The target is large ribosomal RNA subunit accumulation protein YceD from Gammaproteobacteria: MDELPEYIYPARLAGQGRRLRGLMRLANMARLAEWIETRDGSVAVEAAFFDTDEGLHRAHGEVSGTLTVRCQRCMEPMELPVRSGLKLQFVEEASKIEPEDDYEIVRMTRGPTSLLEVIEDELILALPMAPMHPEGRCSATSTTQSSKSPLAEASEPLRGH

The starting binder is a nanobody (VHH): QVQLVESGGGLVQTGGSLRLSCAASGRDLRRYNTGWFRQAPGKEREFVSSITRVLGITFYANSVKGRFTISRDNAKNTVYLQMNSLKAEDTAVYYCAATSVRSSTATNPEDYYYWGQGTQVTVSS

The site on YceD combines a strand, a helix and nearby loops. The strand carries Glu104, Ile105 and Arg107, while the helix sets acidic Glu117, Asp121 and Glu122 beside hydrophobic Val118, Ile124 and Leu125. At the start, binder Arg31 in CDR1, Arg53 in CDR2 and Arg102 in CDR3 form salt bridges with target acids, and binder Arg30, Val54 and Leu55 rest against the hydrophobic end of the helix.

Numbering runs sequentially along each chain and follows no antibody scheme. Every effect reported here rests on a computational model's assessment of the interface, so structures and outcomes alike are computed, not measured. Each variant is built on and compared with the working design, the best so far.

What does p.Arg102Asp/p.Asp111Tyr do to the starting design?

Prediction: The pair is predicted to impair binding. Binder Arg102 bridges to target Glu104 and Asp121, whereas aspartate puts a negative charge near target Glu117. Binder Tyr111 gives up the salt bridge to target Arg107 and finds no steady partner, and the pose shifts. Poorer charge pairing is a likely cause, though either substitution could contribute.

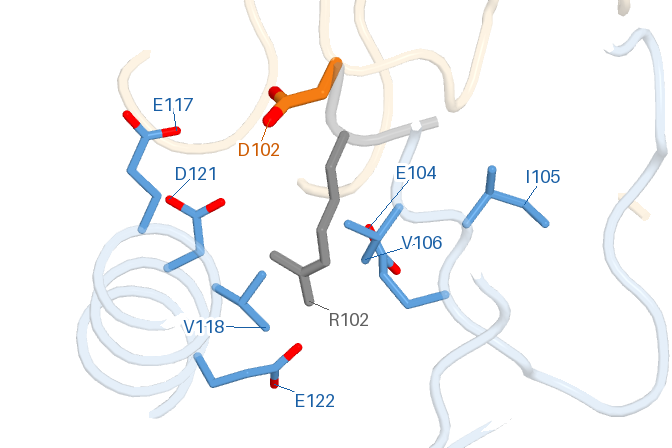
The p.Arg102Asp substitution, with the old side chain gray, the new one orange, and target residues including Glu104, Glu117 and Asp121 blue. Throughout, dashed lines are the polar contacts of just the one model drawn; a bond that most other predictions lack is treated as absent in the text.

How does p.Ser100Asn/p.Val101Leu fare?

Prediction: This is a predicted gain, and it becomes the working design. Binder Ser100 only grazes the target, while Asn100 hydrogen bonds to the backbone of target Tyr103 and pairs backbone to backbone with Ile105. Binder Leu101 lies against target Ile105 and Arg107, as valine does, and binder Arg27 gains a salt bridge to target Asp102. CDR3 may fit the strand more closely, but neither substitution can be credited alone.

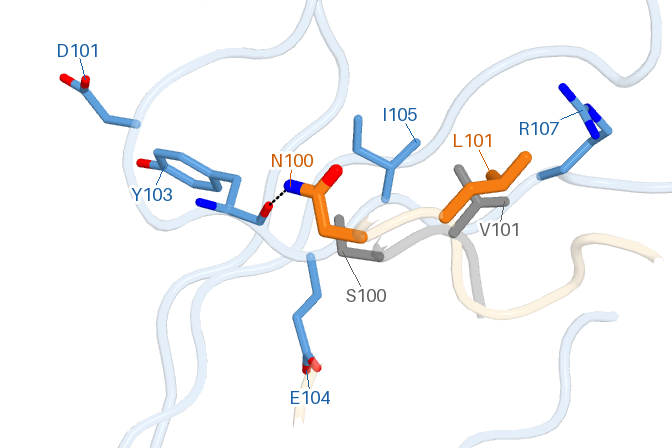
The p.Ser100Asn/p.Val101Leu pair beside target Tyr103, Ile105 and Arg107.

What follows from p.Asn100Thr?

Prediction: A loss is predicted, so Asn100 stays. Binder Thr100 touches target Glu104 and still hydrogen bonds to the Ile105 backbone, but the bond to target Tyr103 disappears and the binder moves. In this setting, the shorter, branched threonine may lack the reach of asparagine's amide.

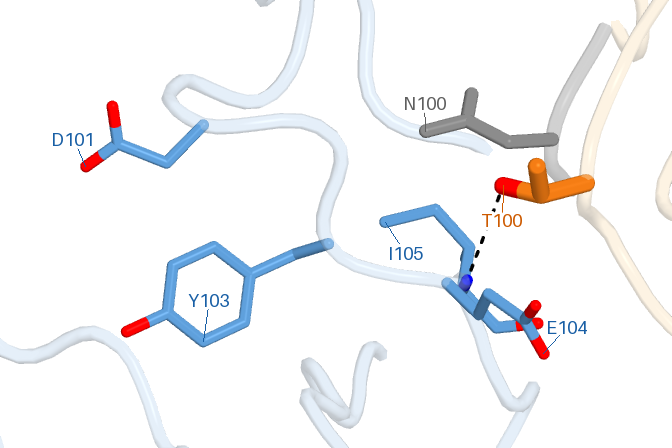
The p.Asn100Thr substitution near target Tyr103, Glu104 and Ile105.

What about p.Asn100Ser/p.Leu101Ile?

Prediction: This variant is predicted to impair binding. Binder Ser100 bonds to the backbone of target Ile105 but not Tyr103. Binder Ile101 keeps contact with target Arg107 and loses Ile105, perhaps because it branches closer to the backbone than leucine. Both positions thus give up part of their hold.

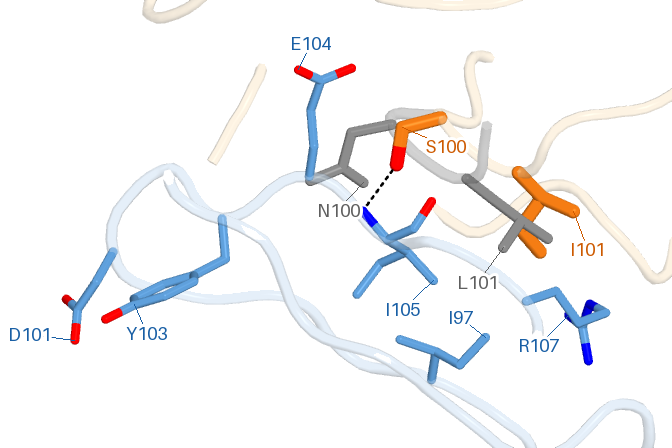
The p.Asn100Ser/p.Leu101Ile pair with target Tyr103, Ile105 and Arg107.

How does the interface respond to p.Arg30Tyr?

Prediction: The result is a large predicted loss. Binder Arg30 lies against target Leu125 and hydrogen bonds to its backbone. Tyrosine instead bonds to the backbone of target Leu127 and contacts Met129 and Leu151. In the shifted pose, binder Arg31 loses its salt bridge to target Glu122, and binder Arg53 its bridge to target Asp121. The ring's new contacts apparently cannot repay this disruption along the helix.

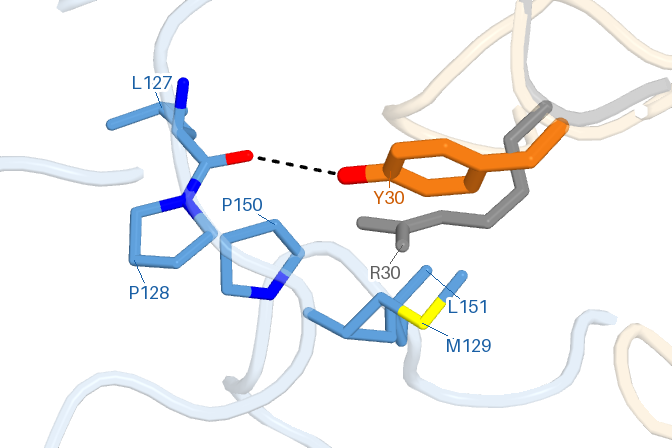
The p.Arg30Tyr substitution near target Leu127, Met129 and Leu151, with the old binder laid onto the new pose.

What happens with p.Arg30Met/p.Arg102Lys?

Prediction: Binding is predicted to be greatly impaired. The binder cannot be placed with confidence, so its new contacts are unknown. In the working design, binder Arg30 bonds to the target Leu125 backbone, and binder Arg102 spans strand and helix, reaching target Ile105 and Asp121. Methionine has no side-chain hydrogen bond donor, and lysine keeps the charge without arginine's broad guanidinium group; either difference may matter.

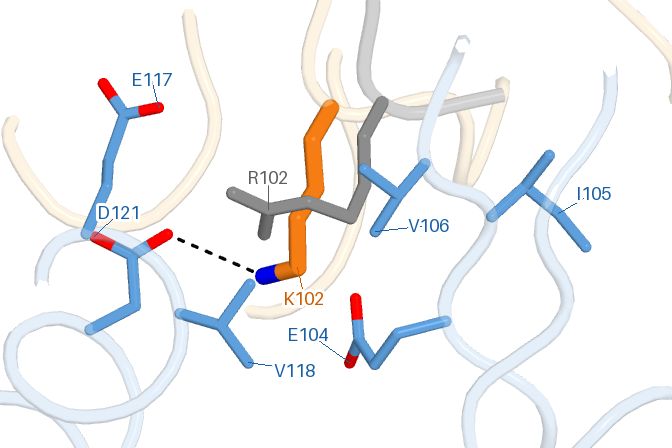
The p.Arg102Lys substitution with target Glu104, Val118 and Asp121.

What is the effect of p.Arg31Tyr/p.Leu101Met?

Prediction: A large loss is predicted, with no reliable pose to inspect. Neutral tyrosine cannot reproduce the salt bridges from binder Arg31 to target Glu104 and Glu122. That is a plausible cause, but the more flexible methionine could also fit target Ile105 and Arg107 less well than binder Leu101 does.

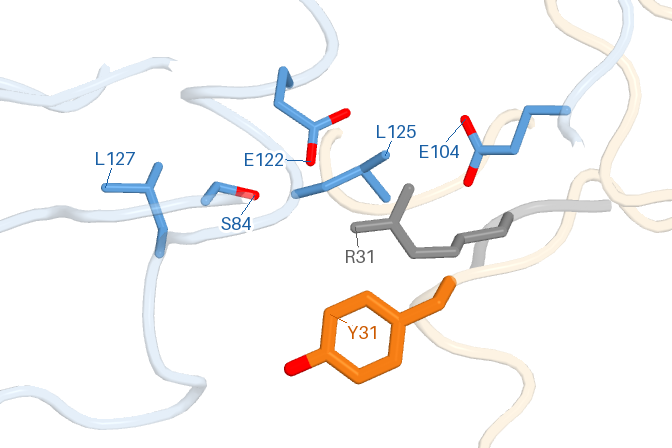
The p.Arg31Tyr substitution beside target Glu104, Glu122 and Leu125.

How does p.Arg27Leu/p.Asn100Ser compare?

Prediction: It is predicted to impair binding severely. Binder Leu27 makes no lasting contact where arginine pairs with target Asp102, and binder Ser100 bonds to the backbone of target Ile105 but misses Tyr103. The pose also shifts. Releasing two neighboring residues of the same target loop may explain the size of the loss.

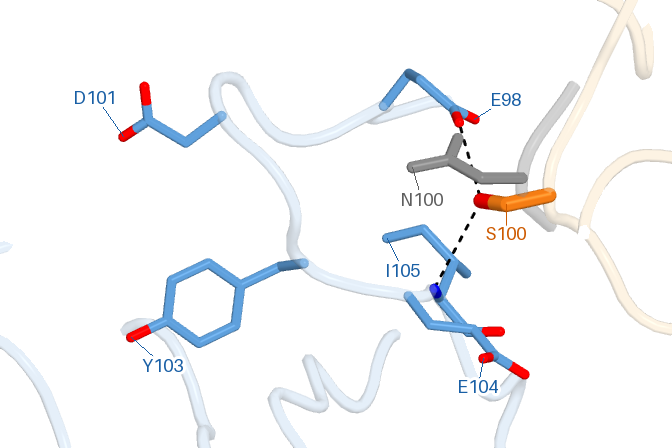
The p.Asn100Ser substitution near target Asp101, Tyr103 and Ile105.

What comes of p.Asp28Ala/p.Leu101Val?

Prediction: The predicted loss is large. Binder position 28 has no steady target contact with either side chain, and binder Val101 meets target Ile105 and Arg107 just as leucine does. The contacts do not explain this result.

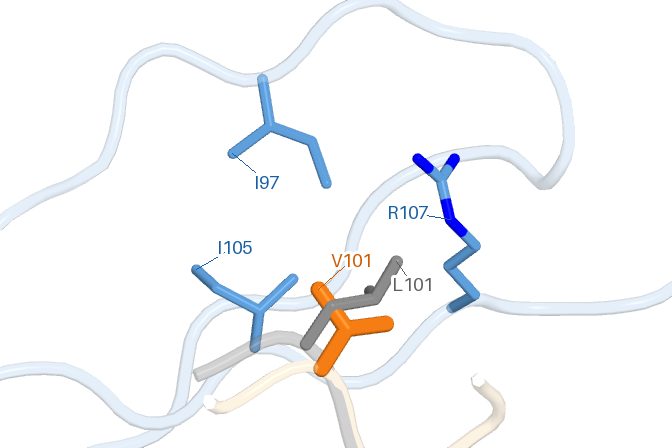
The p.Leu101Val substitution with target Ile97, Ile105 and Arg107.

Where does p.Leu101Lys/p.Arg102Gln lead?

Prediction: It leads to a large predicted loss. Binder Lys101 leaves target Ile105 and Arg107 for a salt bridge with Glu93. Binder Gln102 settles by target Ser114 and Glu117, giving up arginine's bridge to Asp121 and backbone pairing with Ile105. As the pose changes, binder Arg27 and Arg53 also lose salt bridges. The new ion pair seems a poor trade for this network.

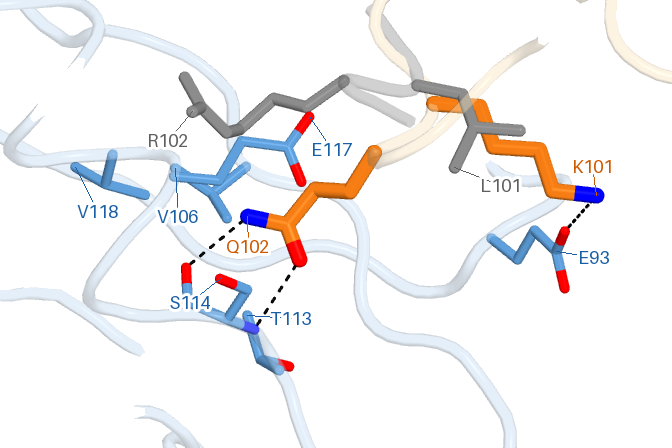
The p.Leu101Lys/p.Arg102Gln pair near target Glu93, Ser114 and Glu117, with the old binder laid onto the new pose.

What does p.Tyr32Leu change?

Prediction: It is predicted to improve binding and joins the working design. Neither tyrosine nor leucine at binder position 32 contacts the target steadily. Elsewhere, binder Tyr114 gains a hydrogen bond to target Asp101, while binder Arg27 loses its bridge to target Asp102 and binder Arg102 its contact with target Val106. These exchanges offer no clear explanation; the effect may be indirect, through the shape of the binder's loops.

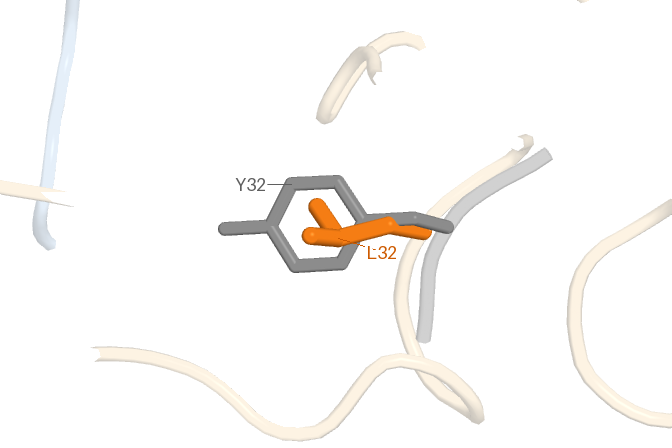
The p.Tyr32Leu substitution, with no target residue close enough to draw.

How does p.Arg27Asn/p.Asn100His perform?

Prediction: The pair brings a predicted loss. Binder Arg27 hydrogen bonds to the backbone of target Asp101, a residue that asparagine only brushes. Binder His100 keeps the pairing with target Ile105 but trades bonds to the Glu100 and Tyr103 backbones for one to Asp101, and leans on Pro99. The pose shifts, possibly to accommodate the ring or the shorter side chain at binder position 27.

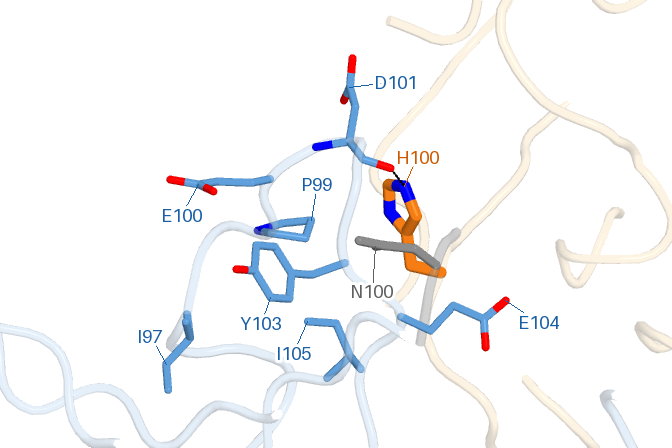
The p.Asn100His substitution among target Pro99, Asp101, Tyr103 and Ile105.

What results from p.Asn100Thr/p.Asn108Ser?

Prediction: A gain is predicted, and both substitutions are carried forward. Binder Thr100 retains only the backbone pairing with target Ile105, and binder position 108 has no steady contact before or after. Binder Leu101 exchanges target Ile97 for Ala94. Binder Tyr113 gains a bond to the target Ala94 backbone and contact with Ile105, while binder Tyr114 loses its bond to target Asp101. Since p.Asn100Thr alone is a predicted loss in the earlier background, the difference may come from binder Ser108, from Leu32, or from their interplay with threonine.

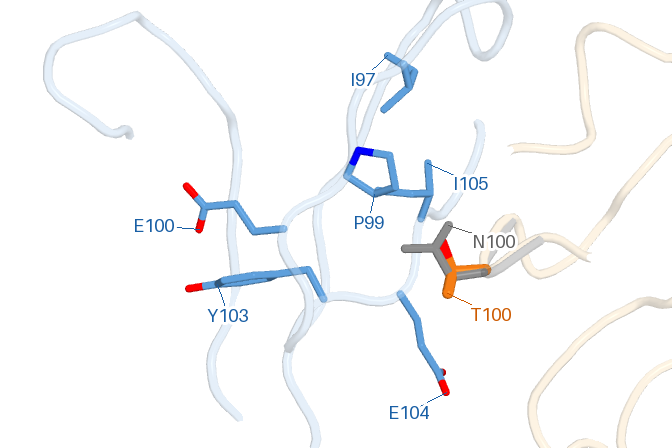
The p.Asn100Thr substitution beside target Glu100, Tyr103 and Ile105.

What does p.Arg53Trp do?

Prediction: This substitution is predicted to impair binding. Binder Arg53 forms salt bridges with target Glu104 and Asp121, whereas tryptophan simply rests on Asp121 and Leu125. Binder Arg102 picks up a bridge to target Glu122 but loses touch with Val118. A large neutral ring appears to suit this acidic patch less well than a positive charge.

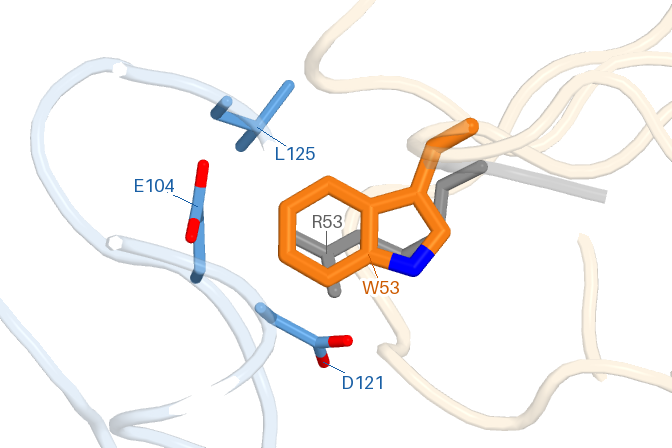
The p.Arg53Trp substitution with target Glu104, Asp121 and Leu125.

How does p.Arg30Lys/p.Leu101Gln turn out?

Prediction: It gives a large predicted loss. Binder Lys30 still touches target Leu125 but lacks arginine's hydrogen bond to that backbone. Binder Gln101 stays against target Ile105 and Arg107, even hydrogen bonding to the latter, yet both it and binder Tyr113 lose target Ala94. The missing backbone bonds and a polar amide beside a hydrophobic side chain could each contribute.

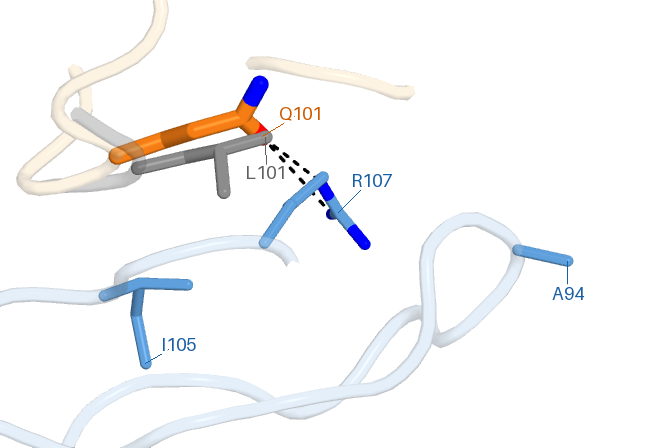
The p.Leu101Gln substitution near target Ala94, Ile105 and Arg107.

What is the outcome of p.Leu55Lys/p.Arg102Ser?

Prediction: The variant is predicted to impair binding sharply, and no dependable pose emerges. Binder Leu55 normally sits against target Arg31 and Ile124, where lysine could meet a like charge. Serine has neither the length nor the charge that lets binder Arg102 bridge target Glu104 and Asp121. Either substitution could be responsible.

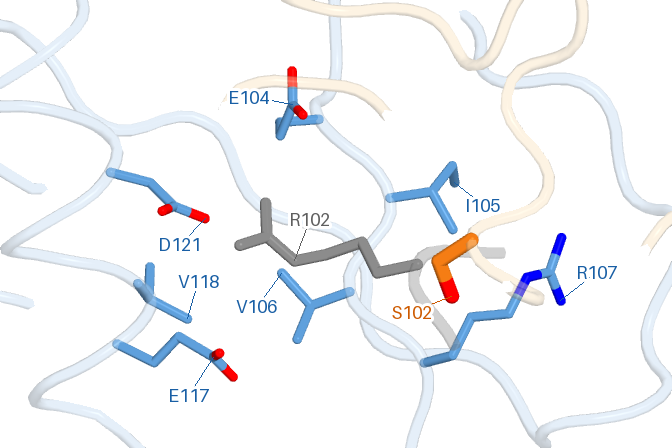
The p.Arg102Ser substitution with target Glu104, Ile105 and Asp121.

The best design overall carries p.Tyr32Leu/p.Ser100Thr/p.Val101Leu/p.Asn108Ser, a large predicted gain over the start with a confidently modelled interface: QVQLVESGGGLVQTGGSLRLSCAASGRDLRRLNTGWFRQAPGKEREFVSSITRVLGITFYANSVKGRFTISRDNAKNTVYLQMNSLKAEDTAVYYCAATTLRSSTATSPEDYYYWGQGTQVTVSS

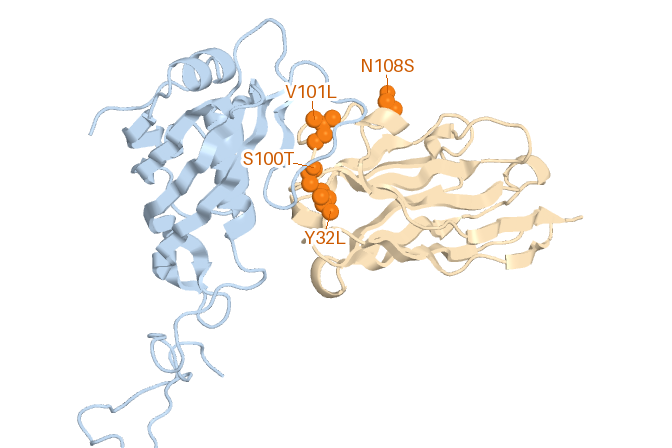
The whole final complex, with the target pale blue, the binder pale orange, and side chains that differ from the start as orange spheres.

For this target, the predictions favor arginine at binder positions 31, 53 and 102, facing the acidic cluster of target Glu104, Asp121 and Glu122. They also favor binder Arg30, which holds the target Leu125 backbone, and Arg27 beside the target's acidic loop. Single substitutions support Arg30 and Arg53, while the evidence for the others comes from pairs. Binder Val54 and Leu55 provide nonpolar cover around target Ile124 and Leu125, although Val54 is never varied.

Along the strand, the favored arrangement pairs the backbones of binder positions 100 and 102 with target Ile105, with hydrophobic Leu101 between them and aromatic Tyr113 nearby. Binder position 100 takes a small polar residue, asparagine or threonine depending on the background. Binder Leu32 and, together with Thr100, Ser108 are favored despite making no steady contact.

The predictions argue against an acid facing the acidic cluster, aromatic rings in place of the interface arginines, and polar or charged replacements for binder Leu55 and Leu101. Even lysine should not be assumed to stand in for arginine, since both variants containing that exchange show large predicted losses.